Designing a minibinder against an isochorismatase-like domain-containing protein

The binder covers a largely hydrophobic patch on an isochorismatase-like domain-containing protein, formed by the C-terminal helix, the loop leading into it, nearby strand residues and the N-terminus. All structures here are computed, and every verdict on binding comes from a prediction rather than a measurement.

Target sequence: MKAALFVIDIQKAFFKRSPETARSLEEAILVVNEAIDFFHSRNLPVICVQHCNEASGVLPGTEGFELPEHLHIKPEDIHIVKTYGNALNKTGLAEKLQQLKVDTLILTGYCAEYCVLSTYRGALDLDLVPILLRGGIASRNPQNIPFVENVNEIISLGALKRLLS

Starting binder: GVRVEIVVEFEEEVLKKVMAGVRERIKELGGEIKKLELEQDGKRLRIVVVADKKEIKDKILINLFMVMGPNIPDVAFDNLPLEIKVEESDN

Here is the predicted structure of the unmutated complex.
């Protein structure tokens, strides 16, 4: 088994959607940062995914596209830009995962019921092993988080760290 | 084939829940699993899973840890007495 951590769409623009959305993102970042630090300590891949949406103006070079400064993503991590909900769609990421021999995807980020869920289902369609990280997903509508967690496989941070040790 | 053995020590009532969850989760894997042994003695639980194909080793481990995670607090995992033994063969 070789795992990679996916950090999906934790971008400044989405914090501004509502106070509820911002709180959801901040709560998720606490868990996500611990996972990032763990993956770095084990030399396991960390994949930062950023959504690009021309209609909303979330584009490379804009402030809204950028990661918050307190997210522990490093420049040397893998950076992917996507335009579809599924991060594996038309990004070349599936080919990169094959080159890295990655078969297990630890999914975190935003939005739980859209990009995270779409990427989860897309990974299944490619015979990969997607697993959500409990507490690591966020939503503009946090009541949707339990639904996404209930229909998918999920692991706690403590169990994940021990599994990958 | 592959043989996965986990021995974990924790609170007795929590390990009862882990054992029940393992039984249910491994049953869902179905025909890929040749044997499941579960033995609890107080605060000690032994889990043995045997399969004909060594390629499912990781699937077994992932499923066992997905069961333990909801039942054992994250902070307890740092000091959790936990042994994992994996034996693989081509035969």
């Amino acid at each position: 088994m070789k795992a990679a951590l996916f950090v999906i769409d934790i971008q400044k623009a989405f914090f501004k959607r509502s106070p509820e959305t911002a709180r959801s993102l901040e709560e998720a970042i606490l868990v996500v940062n611990e996972a990032i630090d763990f993956f770095h300590s084990r030399n396991l891949p960390v994949i930062c995914v950023q959504h690009c949406n021309e209609a909303s103006g979330v584009l490379p070079g804009t402030e809204g596209f950028e990661l918050p400064e307190h997210l522990h993503i490093k420049p040397e991590d893998i950076h992917i830009v996507k335009t579809y909900g599924n991060a594996l769609n038309k990004t070349g990421l599936a080919e990169k995962l094959q080159q890295l021999k990655v078969d297990t995807l630890i999914l975190t980020g935003y939005c739980a019921e859209y990009c995270v869920l779409s990427t989860y289902r897309g990974a299944l369609d490619l015979d990969l092993v997607p697993i959500l990280l409990r507490g690591g997903i966020a939503s503009r509508n946090p009541q949707n988080i339990p639904f996404v967690e209930n229909v998918n496989e999920i692991i706690s941070l403590g169990a994940l760290k021990r599994l990958l040790s | 084939g592959v043989r996965v053995e986990i021995v974990v020590e924790f609170e007795e009532e929590v390990l009862k829940k882990v054992m029940a969850g393992v039984r249910e989760r491994i049953k869902e894997l179905g025909g890929e699993i040749k044997k499941l042994e579960l033995e609890q003695d107080g605060k000690r639980l032994r889990i043995v899973v045997v399969a004909d194909k060594k390629e499912i080793k990781d699937k077994i481990l992932i499923n066992l840890f997905m069961v333990m995670g909801p039942n054992i607090p994250d902070v307890a995992f740092d000091n959790l007495p936990l042994e994992i033994k994996v034996e693989e063969s081509d035969n």

The binder's second helix lays Ile62, Phe65 and Met66 across this patch, and the following loop brings Asp74 and Phe77 against the target's helix. Each candidate is built from the best design so far, the parent, and compared with it.

1. L61Y+F65L changes the second helix, where the binder's Leu61 grazes target Leu163 and Phe65 rests on target Ala159, Arg162 and Leu163. The candidate is predicted to bind much more weakly, and the model cannot place it reliably. Leucine may cover too little of the ring's footprint, or tyrosine may crowd its neighbours.

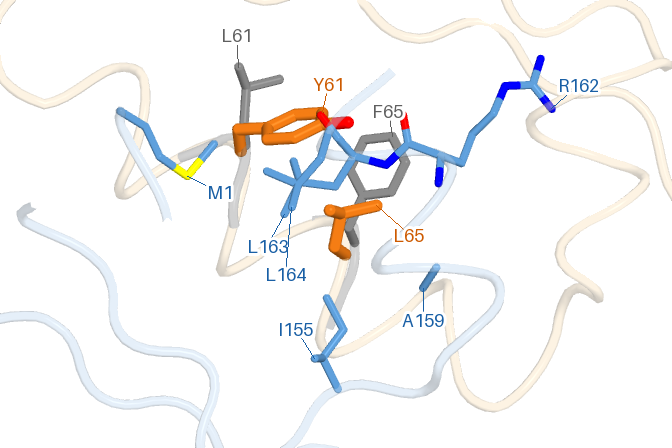
L61Y+F65L laid onto the parent's pose near target Ala159, Arg162 and Leu163, with old side chains gray, new ones orange and target residues blue. Dashes in these pictures mark polar contacts in a single prediction; the text goes by what most predictions agree on, which may be fewer bonds.

2. F65Q+F77Y alters Phe65 along with the binder's Phe77, which lies against target Gly158, Ala159 and Arg162. The pair is expected to hurt badly, and no dependable complex emerges. Both replacements bring polar groups to a mostly nonpolar surface, where shedding their water could be costly.

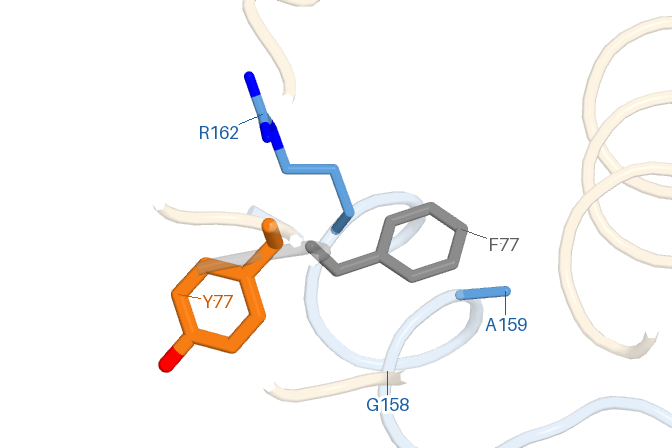
F77Y laid onto the parent's pose beside target Gly158, Ala159 and Arg162.

3. F77I+L80F takes the ring off target Gly158 and adds one at binder position 80, where leucine hydrogen-bonds to target Arg162 through its backbone. By the model, binding is far less likely, with no settled arrangement. Glycine leaves a flat spot on a helix, which may suit a ring better than branched isoleucine, though Phe80 could also be responsible.

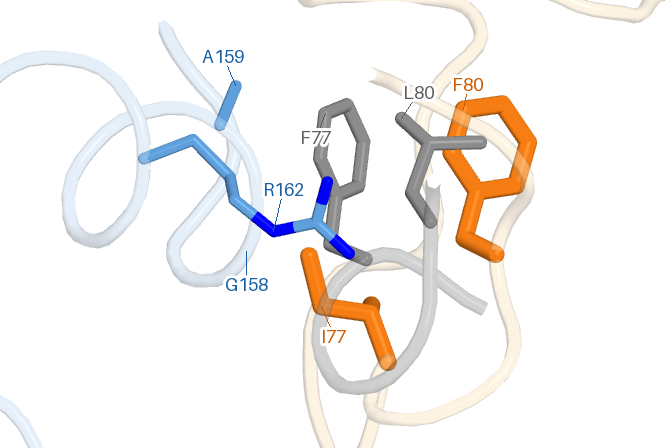
F77I+L80F with target Gly158, Ala159 and Arg162.

4. R25L+M66L+L82I replaces three binder residues: Arg25, salt-bridged to target Glu153; Met66, lying along target Glu153, Ile154 and Ile155; and Leu82, which packs against target Arg162 and hydrogen-bonds to it through the backbone. Predicted binding is weaker. The salt bridge disappears, Leu66 keeps Glu153 and Ile155, and Ile82 only brushes Arg162. The binder's Ile62, Phe65 and Asp74 also lose some packing, although Asp74 settles against target Ser156. The cost may be spread over several sites.

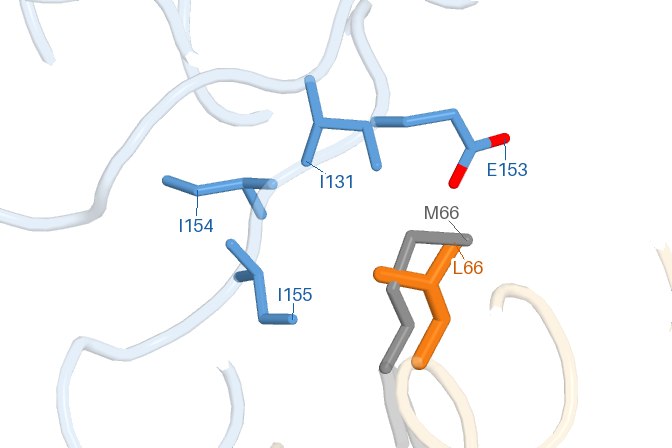
M66L with target Ile131, Glu153, Ile154 and Ile155.

5. L61R+I62T+F65V revisits binder positions 61 and 65 and also changes Ile62, which sits on target Met1 and Ile131. The model expects a large loss and finds no convincing placement. Two smaller side chains and a new charge probably leave this helix too little hydrophobic surface.

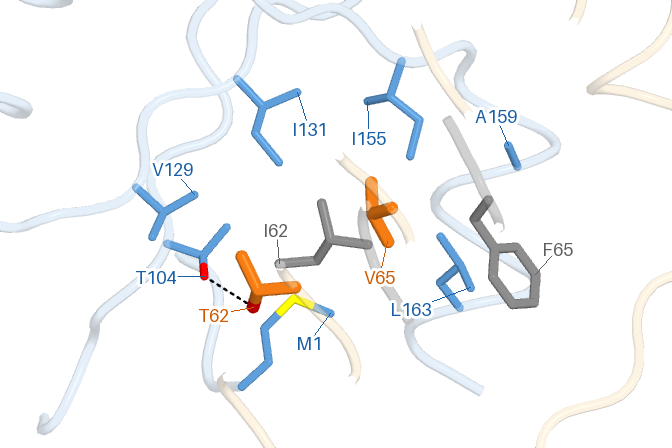
I62T and F65V near target Met1, Ile131, Ala159 and Leu163.

6. F65R+F77A+L82Q replaces the binder side chains packed around target Arg162. This candidate is much less likely to bind, by the model, and its position is unresolved. Losing both rings strips away nonpolar cover, and the new arginine may repel Arg162.

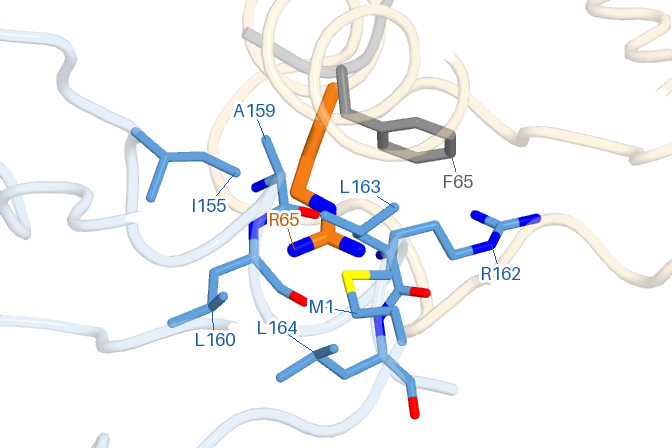
F65R laid onto the parent's pose near target Ala159, Arg162 and Leu163.

7. L82K changes only the strand residue that leans on target Arg162. It is predicted to bind far more weakly, without a trustworthy docked structure. Lysine can make the same backbone hydrogen bond as leucine, so the side chain is the likely cause, perhaps by putting like charges together or unsettling the binder's own packing.

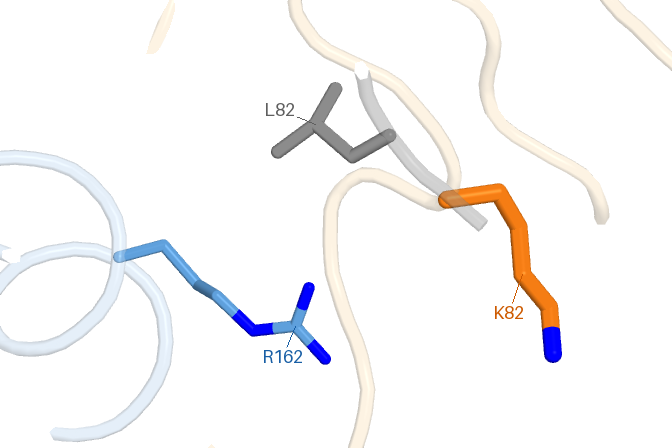
L82K beside target Arg162.

8. F65E+L80V+L82I swaps the ring on target Leu163 for an acid and changes two binder residues whose backbones hold target Arg162. The combination is expected to hurt greatly, and the model settles on no binding mode. Glutamate might pair with Arg162, but would probably bury charge against Ala159 and Leu163. Ile82 still allows a complex in candidate 4, which points tentatively to the other two replacements.

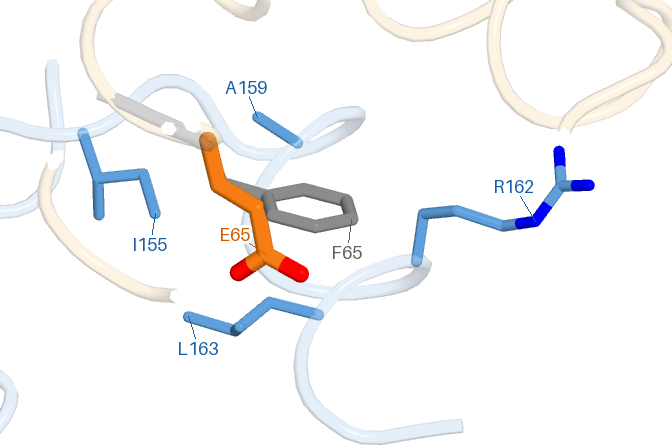
F65E laid onto the parent's pose near target Ile155, Ala159, Arg162 and Leu163.

9. D58I replaces a binder aspartate that rests on target Met1 and hydrogen-bonds to its backbone, while sitting near the like-charged target Asp103. Binding is predicted to weaken, and the placement becomes uncertain. Isoleucine's side chain cannot accept a hydrogen bond, so that bond may be worth more than relief from the repulsion.

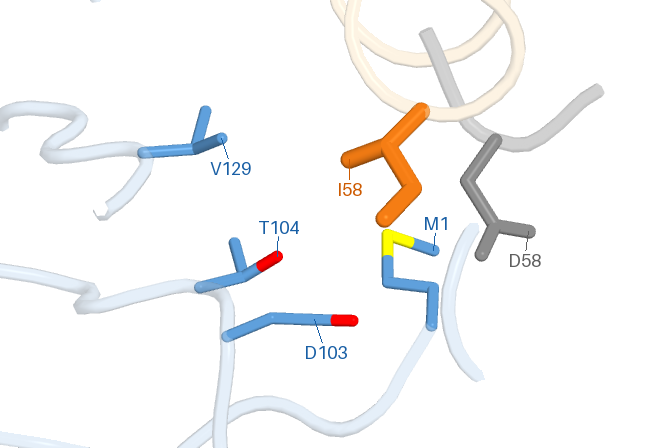
D58I with target Met1, Asp103, Thr104 and Val129.

10. M66I+A76E changes the methionine spanning target Glu153 to Ile155, plus a binder loop alanine with no regular target contact. The candidate is predicted to bind much more tightly and becomes the parent. Ile66 packs only on Ile155, and Glu76 makes no lasting contact. A compact, less flexible side chain may fit Ile155 more economically, but the contacts do not explain so large a gain, and neither replacement is tested alone.

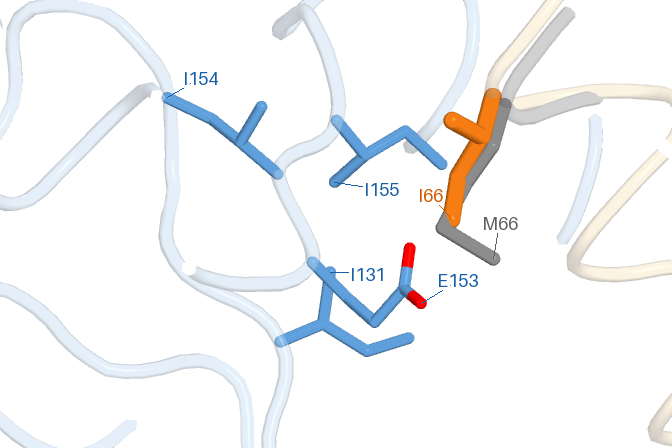
M66I with target Ile131, Glu153, Ile154 and Ile155.

11. R25L+F77L+L82H replaces the binder's partner for target Glu153, its ring over Gly158 and its leucine beside Arg162. Modelled binding falls steeply, and no reliable complex forms. Candidate 4 stays docked with Leu25, so the loss of Phe77 or the more polar residue at 82 is the stronger suspect.

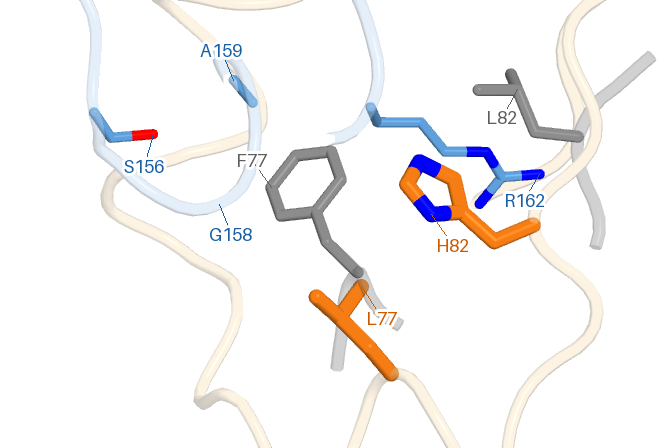
F77L and L82H laid onto the parent's pose near target Ser156, Gly158, Ala159 and Arg162.

12. F10Q+I56M+N63S changes three binder residues that have no consistent contact with the target. Together they are expected to hurt. The new residues make none either, but Ile66 takes over target Ile131 from Ile62, and Asp74 loses its packing on target Leu157 and Gly158. The effect looks indirect, possibly a shift within the binder's fold.

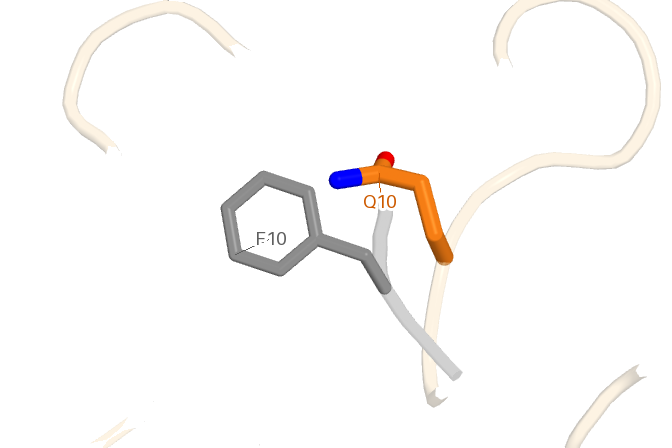
F10Q, with no target residue close enough to be drawn.

13. P70E replaces a proline in the binder's second helix that has no stable contact with the target. The model predicts tighter binding, and this candidate is the new parent. Glu70 just reaches target Arg134, while the backbone bond from binder Leu82 to target Arg162 is lost. Charge attraction may contribute, as may restoring the backbone NH that proline lacks.

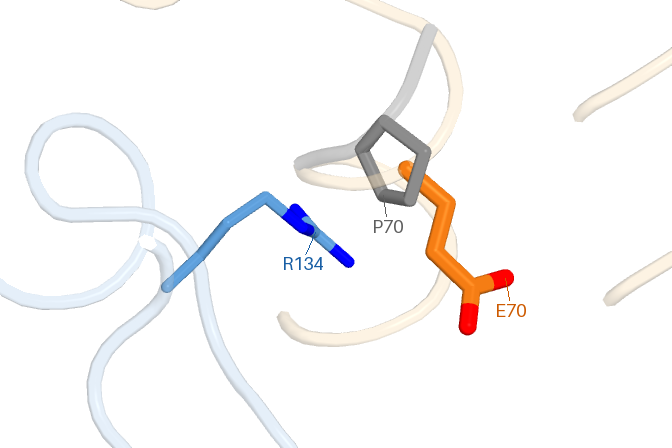
P70E near target Arg134.

14. I62A trims the binder side chain seated on target Met1 and Ile131. It is predicted to bind far more weakly. Alanine scarcely reaches either residue, and since this is the only replacement, the loss most likely reflects an unfilled hydrophobic space.

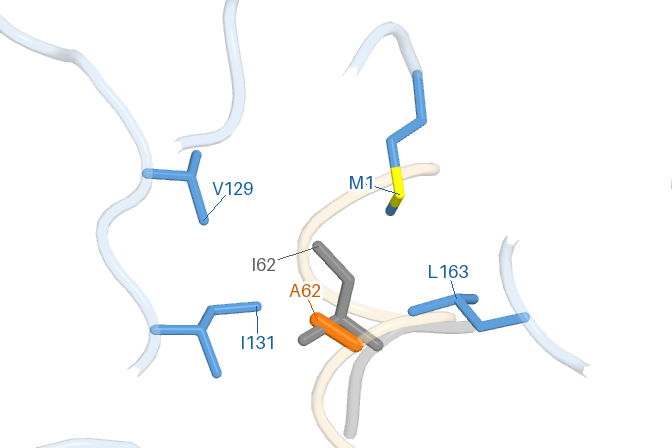
I62A with target Met1, Val129, Ile131 and Leu163.

15. G31A+V75K+I84R changes two loop residues and a strand residue in the binder, none in steady contact with the target. By the model, the candidate is more likely to bind, and all three replacements carry forward. Arg84 hydrogen-bonds to the backbone of target Arg162 and Leu163 and packs on Leu163, while Leu82 comes off Arg162. Arginine suits the free carbonyls at a helix's end, making it a plausible source of the gain. Ala31 and Lys75 stay clear of the target, but could help indirectly.

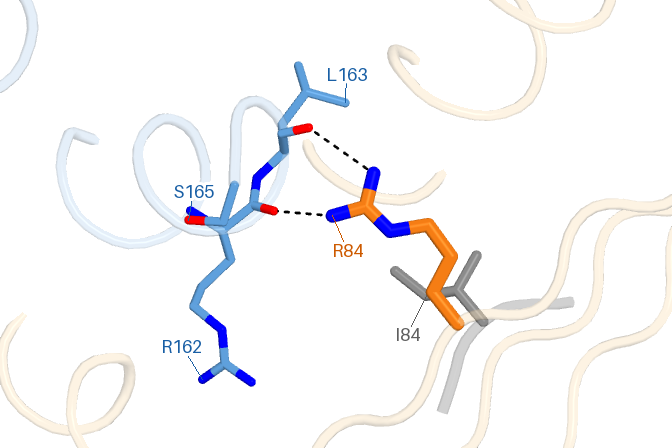
I84R with target Arg162, Leu163 and Ser165.

16. L61V+I66Y+R84F replaces the binder's Leu61, which skims target Met1 and Leu163, its Ile66 on Ile155, and its Arg84 at the end of the target's helix. The set is expected to hurt severely. Val61 grazes only Leu163, Tyr66 moves to Ile154, and Phe84 keeps the Leu163 packing without the hydrogen bonds. Binder Glu70 gains a salt bridge to target Arg134 and Leu82 returns to Arg162, but these apparently cannot make up for the losses.

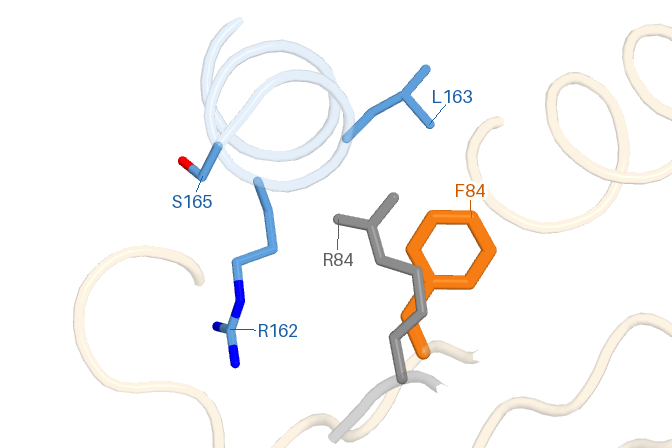
R84F with target Arg162, Leu163 and Ser165.

The best design is candidate 15, which carries G31A+M66I+P70E+V75K+A76E+I84R. It has a confidently modelled interface and is predicted to bind much more tightly than the starting binder.

Final binder: GVRVEIVVEFEEEVLKKVMAGVRERIKELGAEIKKLELEQDGKRLRIVVVADKKEIKDKILINLFIVMGENIPDKEFDNLPLERKVEESDN

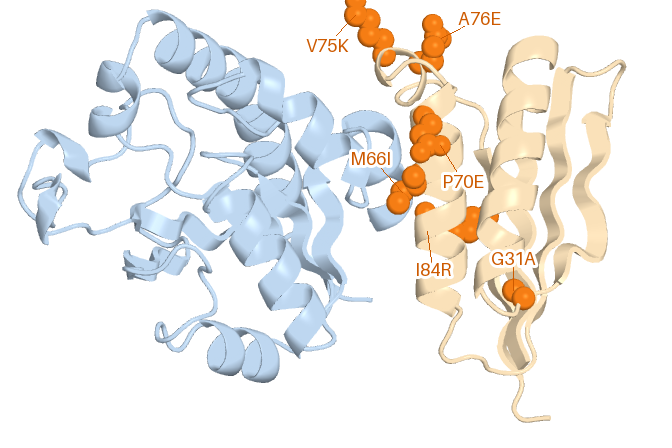
The final complex, with the target pale blue, the binder pale orange and side chains that differ from the start as orange spheres.

The predictions favor a hydrophobic centre with polar anchors around it. In the binder, that means a full-sized aliphatic side chain at 62 for target Met1 and Ile131, isoleucine at 66 for Ile155, and phenylalanines at 65 and 77 against the target's helix from Gly158 to Leu163. The evidence for position 66 and both rings comes only from combined replacements.

At the rim, the favored design keeps Asp58 on the backbone of target Met1, Arg25 paired with Glu153, Asp74 bonded to Ser156 and the backbone just beyond it, and the Leu80 backbone on Arg162. It adds glutamate at 70 and an arginine at 84 that caps the target's helix. The model argues against shrinking 62, making 58 hydrophobic, placing lysine at 82, or bringing polar groups into the central patch. Residues away from the target also need care, since replacing them can disturb the predicted interface.